Biochemist: The target is Replication protein, possibly just one domain of it, with this sequence: MPDNTNTQSESTHISDTFVPEVFGNYVLNQSRKTNRLIASGILTPDPDLGPRLTEPGTKITVPFVNDLYGDPDNWTDTDDIKMNKLSTGKQMGIKSYQAKRFGWTDLSETVSGAPLEQAIATRFVNFWNTADNVHLVKLLQGVMNVDKVHDAKVFDATTVTPSQAQFDARGFLASIGLMGDVDNPTLTRIAVNSATYSMMKAQNLIDTVQPSAGGLPIAIYNGMQIVRDDEIPVDLSDKTKPSTISYIFAPGAVRYSAAMLASDPWYDPNKDGGTRSITQKRISVMHVAGTSVKTDFSPAKSGFPTFDEMADSKTWEVVDGIDTKSIGVVAYKAELDPMFVSGADATGGNNKGTDDSKGAKK

The starting minibinder is: SDFPFSQEKLREFLENAYDILEEYEEEVSGELREQAEDLKERTQELIDAFEENGELDFDSQEFLDLLFALLLWLFDVEEEMANQ

Here is the predicted structure of the unmutated complex.
């Protein structure tokens, strides 16, 4: 998109160079490469969603093809065989629109070009990756608390086995049993916060493997890659029995797409050193396959839904005609040993600089 | 590749950037003109490297540095032109 919202310039010729668009897409590309959720396979990029992100409206159709279902007919010479129609279920996702501005001064530019450029790009990449972590946690809080989904896909050890409520291998196995028939369980992933990860290490549950392409060792539990997401909060309402939720994902369970709408430079010449900033505007969709935003959902005033609205189970429903057990996300709610829990865990924040403007992202 | 532009689109971007630099270097003054001359040289070097290697390394530090410098230069030129 042209970048004239945050600039003092009126020239359309210069804005046609695509430089702002290419920088924005550079950041988007680097975000995808460094995003643990994408690299692990928890988020499944969906190229069919990209063009739809820029269409008008806050809702987006996320297509999928239902499996054929129905009982087989008994065939006799006198009976007609019923035809089951392959159908595409309609599921509606919801767009997340976010903007961030990072600034620097002209004095910063006199130090070194290379460290400054990389620092700005890295700050945007880290911001957008954190935004995706927050988005996933809020989405899952909403979807997994829909009554049908909760009943089918959540194992709450604090309620079902209160005398054995701490995270352990038994609770994990009970939880993974809710995943149903999975063709290849080694393709599943588990997302945990650092407190849960420490508890798993203390229980000797974690193995490491080297990836075949090199790179950093991968933490594995019961055949699953472990992905750390510190936006998953710890419930400290009872500090002697802190609790949290871990999420288990089948391949393709969460569809994802993101696009950079703007990456606009801005300069304030009113200061001796000048002040430069870049504002990025990013739109994304993150969607649990088999669920849908309700038809009558409308964001509270003026635009795209807040993360609080995404976290509200009333926003979501199960798509008509699917088996709720086929939804590819399972939640395991368990207690933690208090020795592994800190006050920072309650906020779910792995965000550097603890930004109070995270209200829309909280 | 994961980058949203094809190699041909990235080449088109560099060629367009070179053309804009050439168009506006005569319309800007002093430091902005000198920056345009430097950016043209750096842009041409990337075009030449693409022709020799058959692909542009958009993950390189050289590309990031050029892209950022072009962004800031374009912003400064737009502000100078708006004040004329």
């Amino acid at each position: 998109m042209p970048d004239n919202t945050n600039t003092q310039s009126e020239s359309t010729h210069i804005s046609d160079t695509f430089v702002p668009e290419v920088f924005g897409n550079y950041v988007l590309n680097q975000s995808r490469k460094t995003n643990r959720l994408i690299a692990s396979g928890i988020l499944t990029p969906d190229p069919d969603l990209g063009p739809r992100l820029t269409e008008p409206g806050t809702k987006i159709t996320v297509p999928f093809v239902n499996d054929l279902y129905g009982d087989p007919d008994n065939w006799t010479d006198t009976d007609d065989i019923k035809m089951n129609k392959l159908s595409t279920g309609k599921q509606m996702g919801i767009k997340s629109y976010q903007a961030k501005r990072f600034g620097w001064t002209d004095l910063s530019e006199t130090v070194s070009g290379a460290p400054l450029e990389q620092a700005i790009a890295t700050r945007f990449v880290n911001f957008w990756n954190t935004a995706d972590n927050v988005h996933l946690v809020k989405l899952l809080q909403g979807v997994m608390n829909v009554d049908k989904v909760h009943d089918a896909k959540v194992f709450d050890a604090t309620t079902v086995t209160p005398s054995q409520a701490q995270f352990d291998a038994r609770g994990f196995l009970a939880s993974i049993g809710l995943m149903g028939d999975v063709d290849n369980p080694t393709l599943t992933r588990i997302a945990v916060n650092s407190a849960t990860y420490s508890m798993m290490k203390a229980q000797n549950l974690i193995d490491t493997v080297q990836p075949s392409a090199g790179g950093l060792p991968i933490a594995i539990y019961n055949g699953m890659q472990i992905v750390r997401d510190d936006e998953i909060p710890v419930d400290l309402s009872d500090k002697t029995k802190p609790s949290t939720i871990s999420y288990i994902f089948a391949p393709g369970a969460v569809r994802y797409s993101a696009a950079m709408l703007a990456s606009d430079p801005w300069y304030d010449p009113n200061k001796d050193g000048g002040t430069r900033s870049i504002t990025q505007k990013r739109i994304s969709v993150m969607h649990v396959a088999g669920t849908s935003v309700k038809t009558d959902f409308s964001p509270a005033k003026s635009g795209f839904p807040t993360f609080d609205e995404m976290a509200d189970s009333k926003t979501w429903e199960v798509v008509d005609g699917i088996d709720t057990k086929s939804i590819g996300v399972v939640a395991y709610k368990a207690e933690l040993d208090p020795m592994f829990v800190s006050g920072a865990d309650a906020t779910g924040g792995n965000n550097k600089g603890t930004d109070d403007s995270k209200g829309a992202k909280k | 590749s994961d980058f949203p532009f094809s190699q041909e689109k990235l080449r088109e971007f560099l060629e367009n950037a070179y053309d804009i630099l050439e168009e506006y270097e005569e319309e800007v003054s002093g430091e902005l003109r000198e920056q345009a001359e430097d950016l043209k040289e750096r842009t041409q070097e990337l075009i030449d490297a693409f022709e020799e290697n058959g692909e542009l390394d958009f993950d390189s530090q050289e590309f990031l540095d050029l892209l950022f410098a072009l962004l800031l230069w374009l912003f400064d030129v737009e502000e100078e032109m708006a004040n004329q």

Structural biologist: All the structures and binding effects here are computed, and it would take experiments to confirm them.

Biochemist: How does a candidate with D to K at position 59 and L to I at position 74 fare against the starting design?

Structural biologist: It is predicted to fare worse. The binder's loop residue D59 forms a salt bridge with target K33 and a hydrogen bond with Q30, while L74, in its third helix, rests against target I14, T17 and V19. The candidate has no reliable pose. Lysine may repel K33, but either substitution could be responsible.

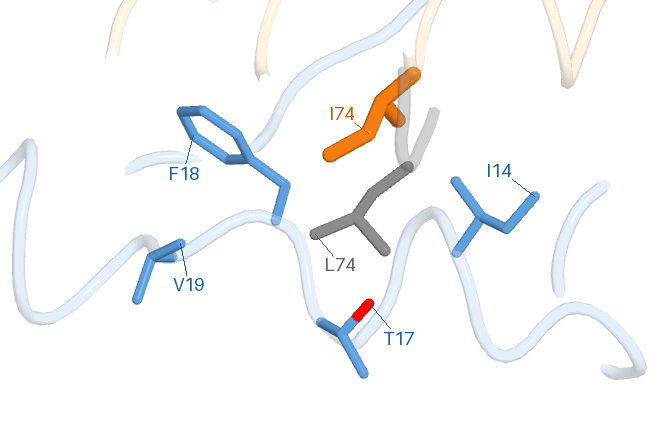
L to I at position 74 near target I14, T17, F18 and V19, with the old side chain gray, the new one orange and target residues blue. Each close-up shows one of several predicted models, with close polar atoms joined by dashes; the text counts only contacts that most of the models share.

Biochemist: Would L to F at position 72 help or hurt?

Structural biologist: Neither, really, by prediction. This third-helix leucine lies against target W104, and phenylalanine keeps that contact while also reaching L116. There seems to be room for a ring but little reward, so leucine stays.

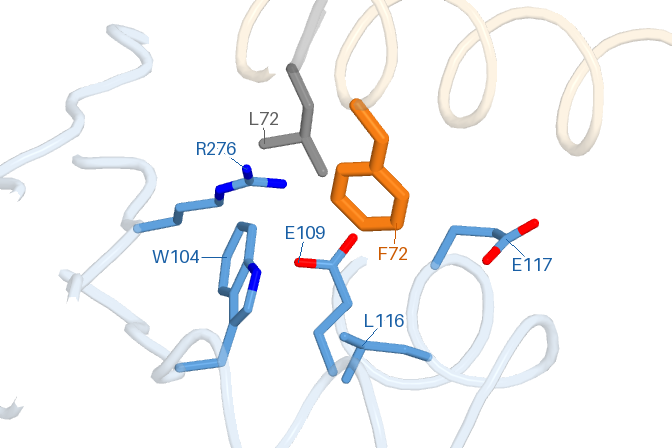
L to F at position 72, with target W104, L116 and E117.

Biochemist: Evaluate E to D at position 78: better binder, worse or equivalent?

Structural biologist: A worse binder, as modelled. Late in the third helix, E78 hydrogen bonds to target S9, whereas the aspartate candidate cannot be placed with confidence. Aspartate keeps the charge but is shorter and less suited to helices, either of which might matter.

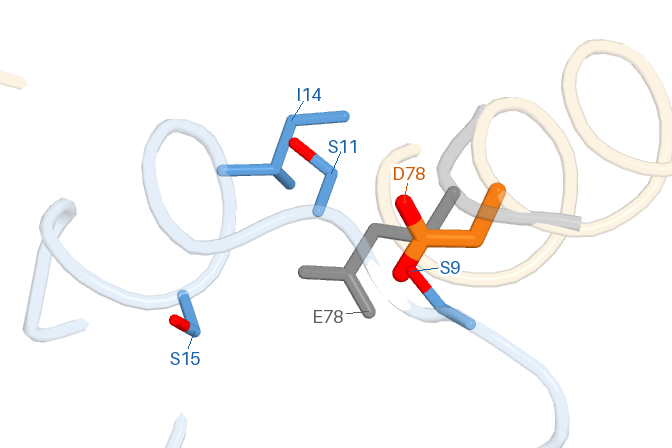
E to D at position 78, overlaid on the earlier pose, with target S9 and S11.

Biochemist: Does N to W at position 16 reduce affinity?

Structural biologist: No, predicted affinity seems steady. N16, in the binder's first helix, only grazes target F18. Tryptophan spreads across T17, F18 and V19, and binder E78 picks up target H13, but binder I20 loses T17. The changes may cancel out, and the starting design remains the incumbent.

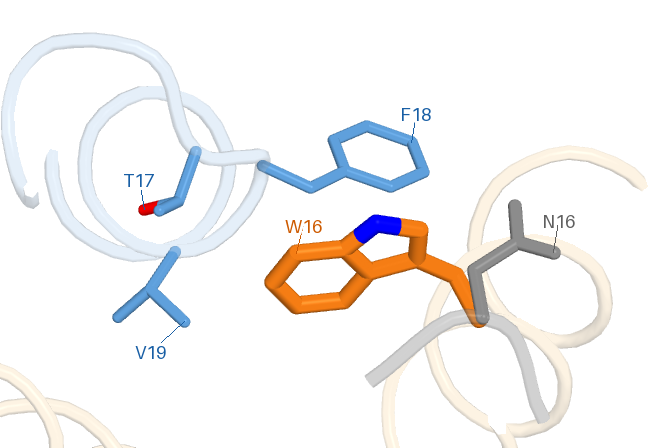
N to W at position 16, with target T17, F18 and V19.

Biochemist: How does F to M at position 58, together with D to E at position 59, compare?

Structural biologist: It is predicted to fare better and becomes the incumbent. In this loop, F58 only brushes target Y26 and N29, while the more flexible methionine settles against Y26. E59 keeps the salt bridge to target K33 without the hydrogen bond to Q30. Farther off, binder E78 gains a hydrogen bond to target S11 and packing against S11 and H13. Neither substitution can claim the credit alone.

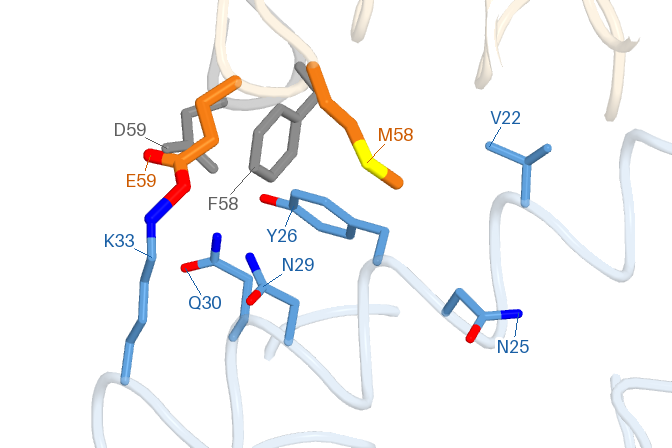
F to M at position 58 and D to E at position 59, with target Y26, N29, Q30 and K33.

Biochemist: Would Y to F at position 24 help or hurt?

Structural biologist: It is expected to hurt badly. In the incumbent, this first-helix tyrosine leans on target H13 and hydrogen bonds to target D16. Phenylalanine yields no trustworthy pose. It lacks only the hydroxyl, which suggests that the polar tip matters here.

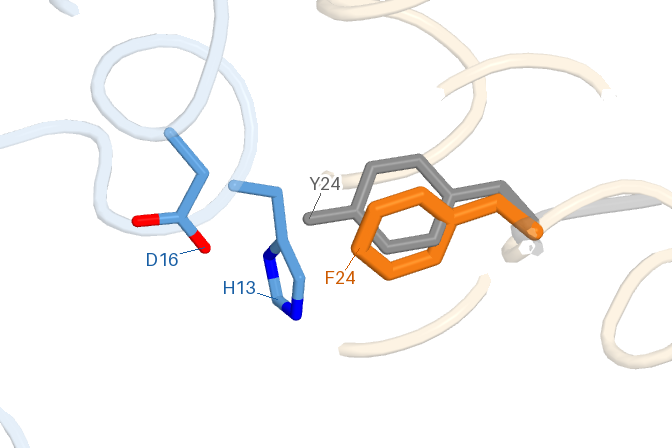
Y to F at position 24, overlaid on the earlier pose, with target H13 and D16.

Biochemist: Is a candidate with E to R at position 59 and F to Y at position 68 better, worse or equivalent?

Structural biologist: A far worse binder, by prediction. In the incumbent, E59 pairs with target K33, and F68, in the third helix, sits against target F23 and E117. No dependable pose emerges for the candidate. Arginine could repel K33, as lysine might have earlier, or the added hydroxyl could fit poorly. The two effects cannot be separated.

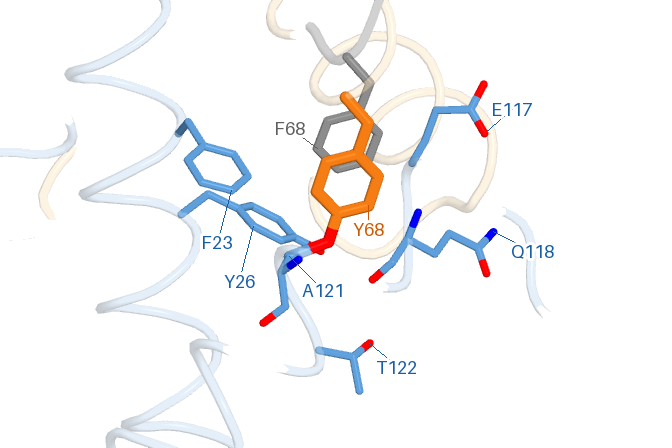
F to Y at position 68, with target F23, Y26 and E117.

Biochemist: Does F to Y at position 3 reduce affinity?

Structural biologist: No, computed affinity seems to increase, making this the incumbent. Both rings lie against target N29 from the binder's opening loop. Elsewhere, binder E59 gains a hydrogen bond to N29 and F68 reaches target A121, while E78 loses its hydrogen bond to target S11. A hydroxyl may suit these polar surroundings, though it makes no evident bond of its own.

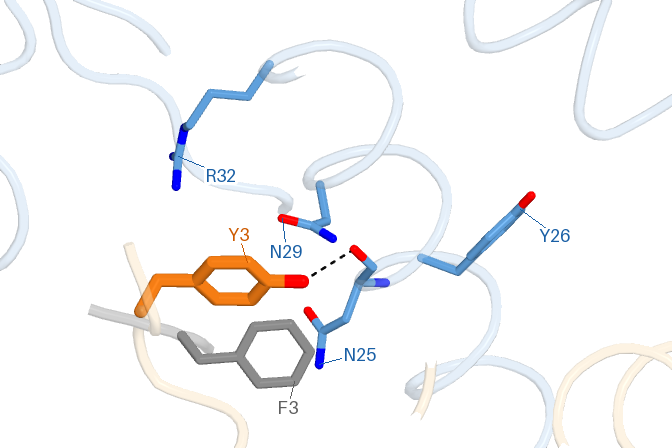
F to Y at position 3, with the old binder overlaid on the new pose, near target N25, N29 and R32.

Biochemist: How does L to V at position 64 fare against the incumbent?

Structural biologist: It fares better in the predictions and is carried forward. Both side chains contact target Y26 from the third helix. With valine, binder L67 gains packing against target F23 and Y26, so the smaller residue perhaps lets the helix sit closer. That is despite binder E79 nearing the similarly charged target D106.

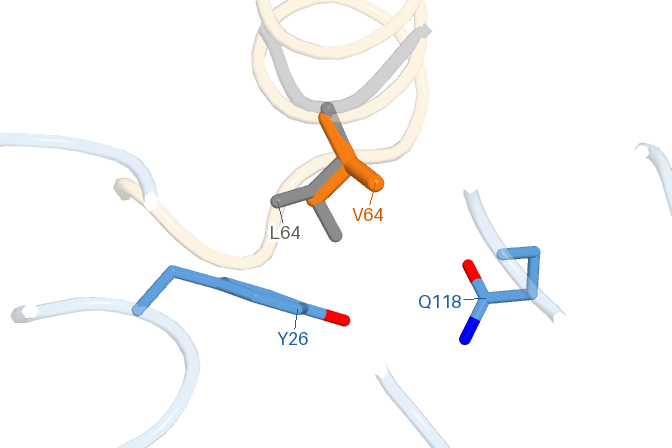
L to V at position 64, with target Y26 and Q118.

Biochemist: Would L to E at position 71 help or hurt?

Structural biologist: It is predicted to hurt severely. L71, midway along the third helix, nestles against target V19 and F23, and the glutamate candidate has no convincing placement. Burying a charge against such nonpolar residues is probably costly.

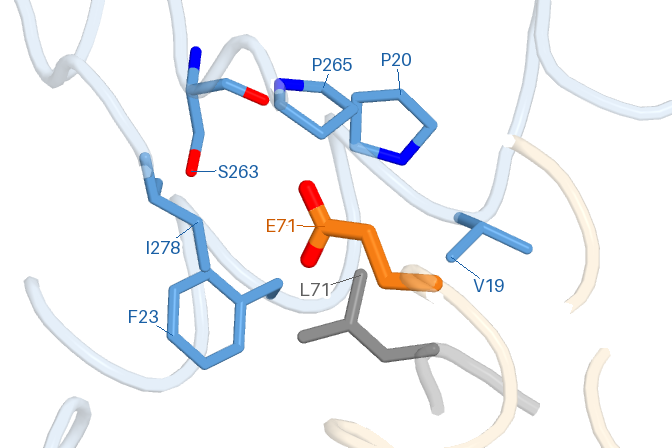
L to E at position 71, with target V19, F23 and I278.

Biochemist: How would you rate M to P at position 58?

Structural biologist: A better binder, as computed, and the new incumbent. Methionine rests on target Y26, whereas proline makes no lasting target contact. Binder P4 gains packing against target N25, and E59 loses its hydrogen bond to target N29. Those contacts do not explain the gain well, though proline might stiffen the loop in a useful shape.

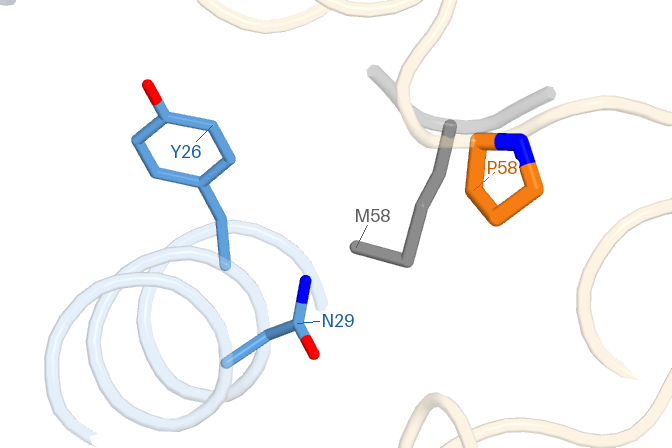
M to P at position 58, with target Y26 and N29.

Biochemist: Does F to H at position 75 reduce affinity?

Structural biologist: Yes, predicted affinity seems to fall sharply. From the third helix, F75 fits among target I14, W104, P265, R276 and I278. Histidine instead lies along P265, W266 and Y267, and the binder shifts. New contacts appear, including binder F68 with target W104, but binder D2, N16 and L67 lose target R32, F18 and Y26, respectively. The smaller, more polar ring probably anchors poorly in this largely hydrophobic pocket.

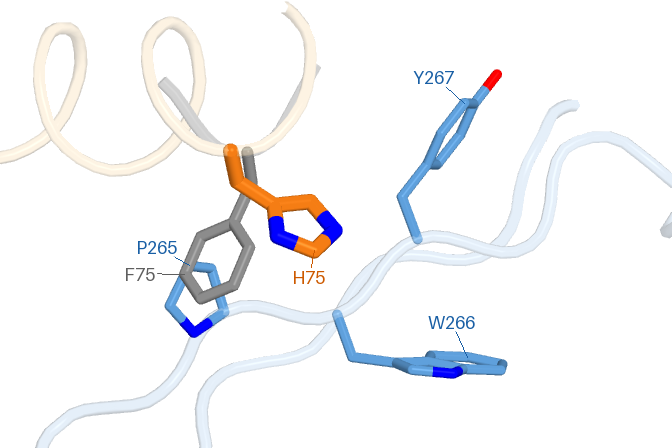
F to H at position 75, with the old binder overlaid on the new pose, near target P265, W266 and Y267.

Biochemist: How does N to L at position 16 compare with the incumbent?

Structural biologist: It is predicted to fare worse. Asparagine now rests against target F18, and so does leucine, leaving the decline unexplained by contacts. Given the earlier tryptophan result, extra hydrophobicity here seems to offer no advantage.

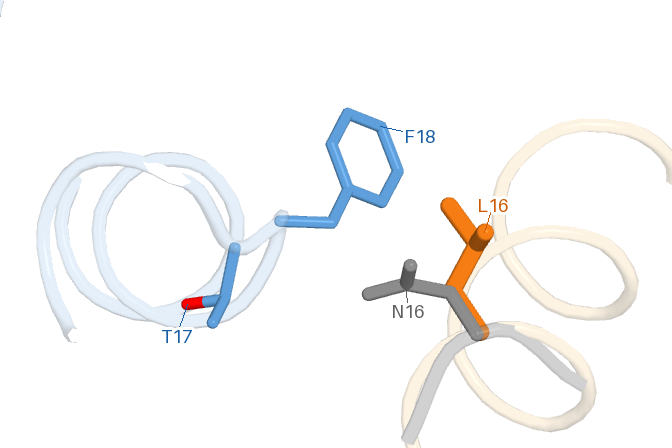
N to L at position 16, with target T17 and F18.

Biochemist: Would L to I at position 71 help or hurt?

Structural biologist: It hurts a great deal, as modelled. Leucine touches target V19, F23 and E117, while isoleucine keeps V19 and F23 but misses E117. Binder L67 also loses F23, and separating binder E79 from target D106 does not compensate. Since isoleucine and glutamate both do badly, this site seems to need leucine's shape as well as its nonpolar character.

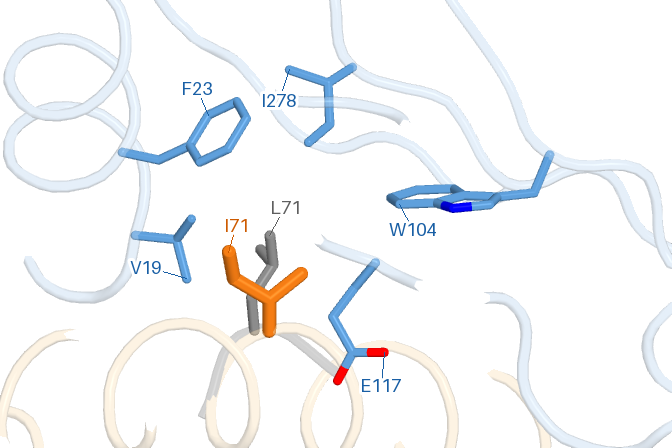
L to I at position 71, with target V19, F23 and E117.

Biochemist: Evaluate F to I at position 13: better, worse or equivalent?

Structural biologist: A worse binder, in the predictions. This first-helix phenylalanine spans target F18, V19 and V22. Isoleucine loses V19, although binder K9 gains contact with F18. The broad ring probably covers this hydrophobic patch more fully.

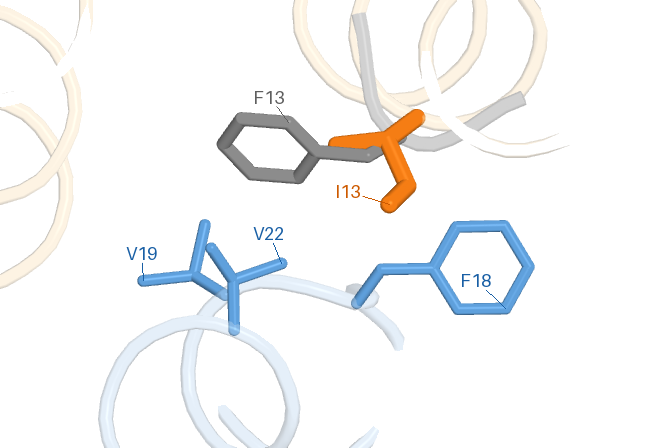
F to I at position 13, with target F18, V19 and V22.

Biochemist: Does E to V at position 79 reduce affinity?

Structural biologist: Yes, computed affinity seems to decrease. Near the end of the third helix, E79 lies against target Y267 and forms a salt bridge with R276, despite the nearby D106. Valine keeps only Y267, while binder E78 loses Y267 and A82 loses target P269. The salt bridge apparently outweighs the repulsion, and valine may also unsettle the helix.

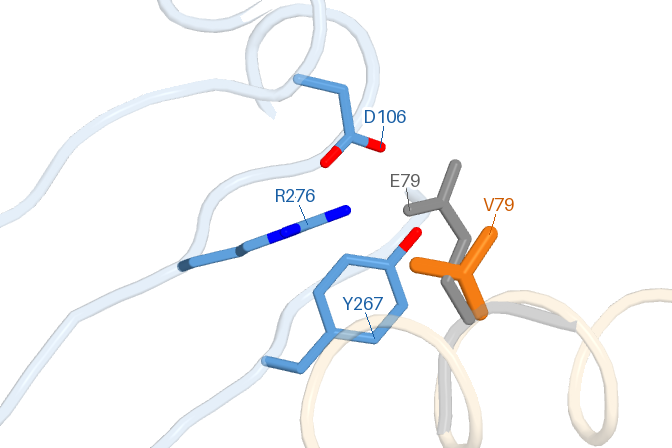
E to V at position 79, with target D106, Y267 and R276.

Biochemist: Which design is best overall?

Structural biologist: The incumbent, which carries F to Y at position 3, F to P at position 58 by way of methionine, D to E at position 59 and L to V at position 64. It is predicted to bind far better than the start, with a confidently modelled interface. Its sequence is: SDYPFSQEKLREFLENAYDILEEYEEEVSGELREQAEDLKERTQELIDAFEENGELDPESQEFVDLLFALLLWLFDVEEEMANQ

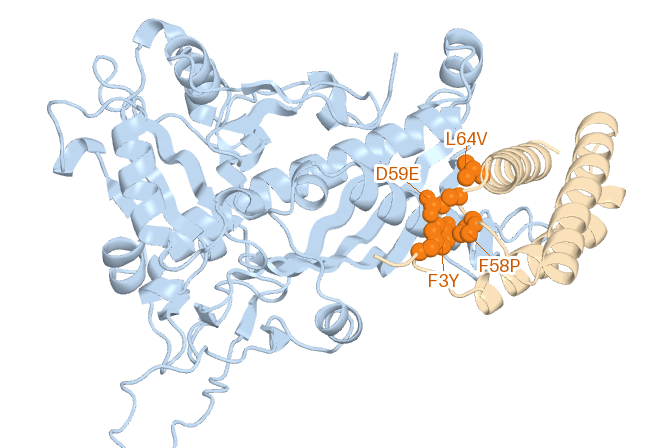
The final complex, with the target pale blue, the binder pale orange and side chains that differ from the start as orange spheres.

Biochemist: So what does this target want from a binder?

Structural biologist: The predictions favor a closely fitted hydrophobic core. Binder F13, L67, F68, L70, L71 and L74 cover the target surface around F18, V19, V22 and F23, while F75 fills the pocket by target W104, P265 and I278. Phenylalanine is preferred at positions 13 and 75, leucine at 71 and the smaller valine at 64.

Around that core, the predictions favor acidic binder residues facing basic target ones: E59 opposite K33, and D76 and E79 opposite R276. They also favor tyrosine at binder positions 3 and 24, proline at 58 and glutamate at 78, although Y24 has no steady target contact in the final model.

They argue against a charge or isoleucine at binder position 71, histidine at 75, and removing the hydroxyl at 24 or the acid at 79. A positive charge at 59 is suspect, though it appears only alongside other substitutions. Added bulk at 16 or 72 brings no predicted benefit, even where it touches more of the target.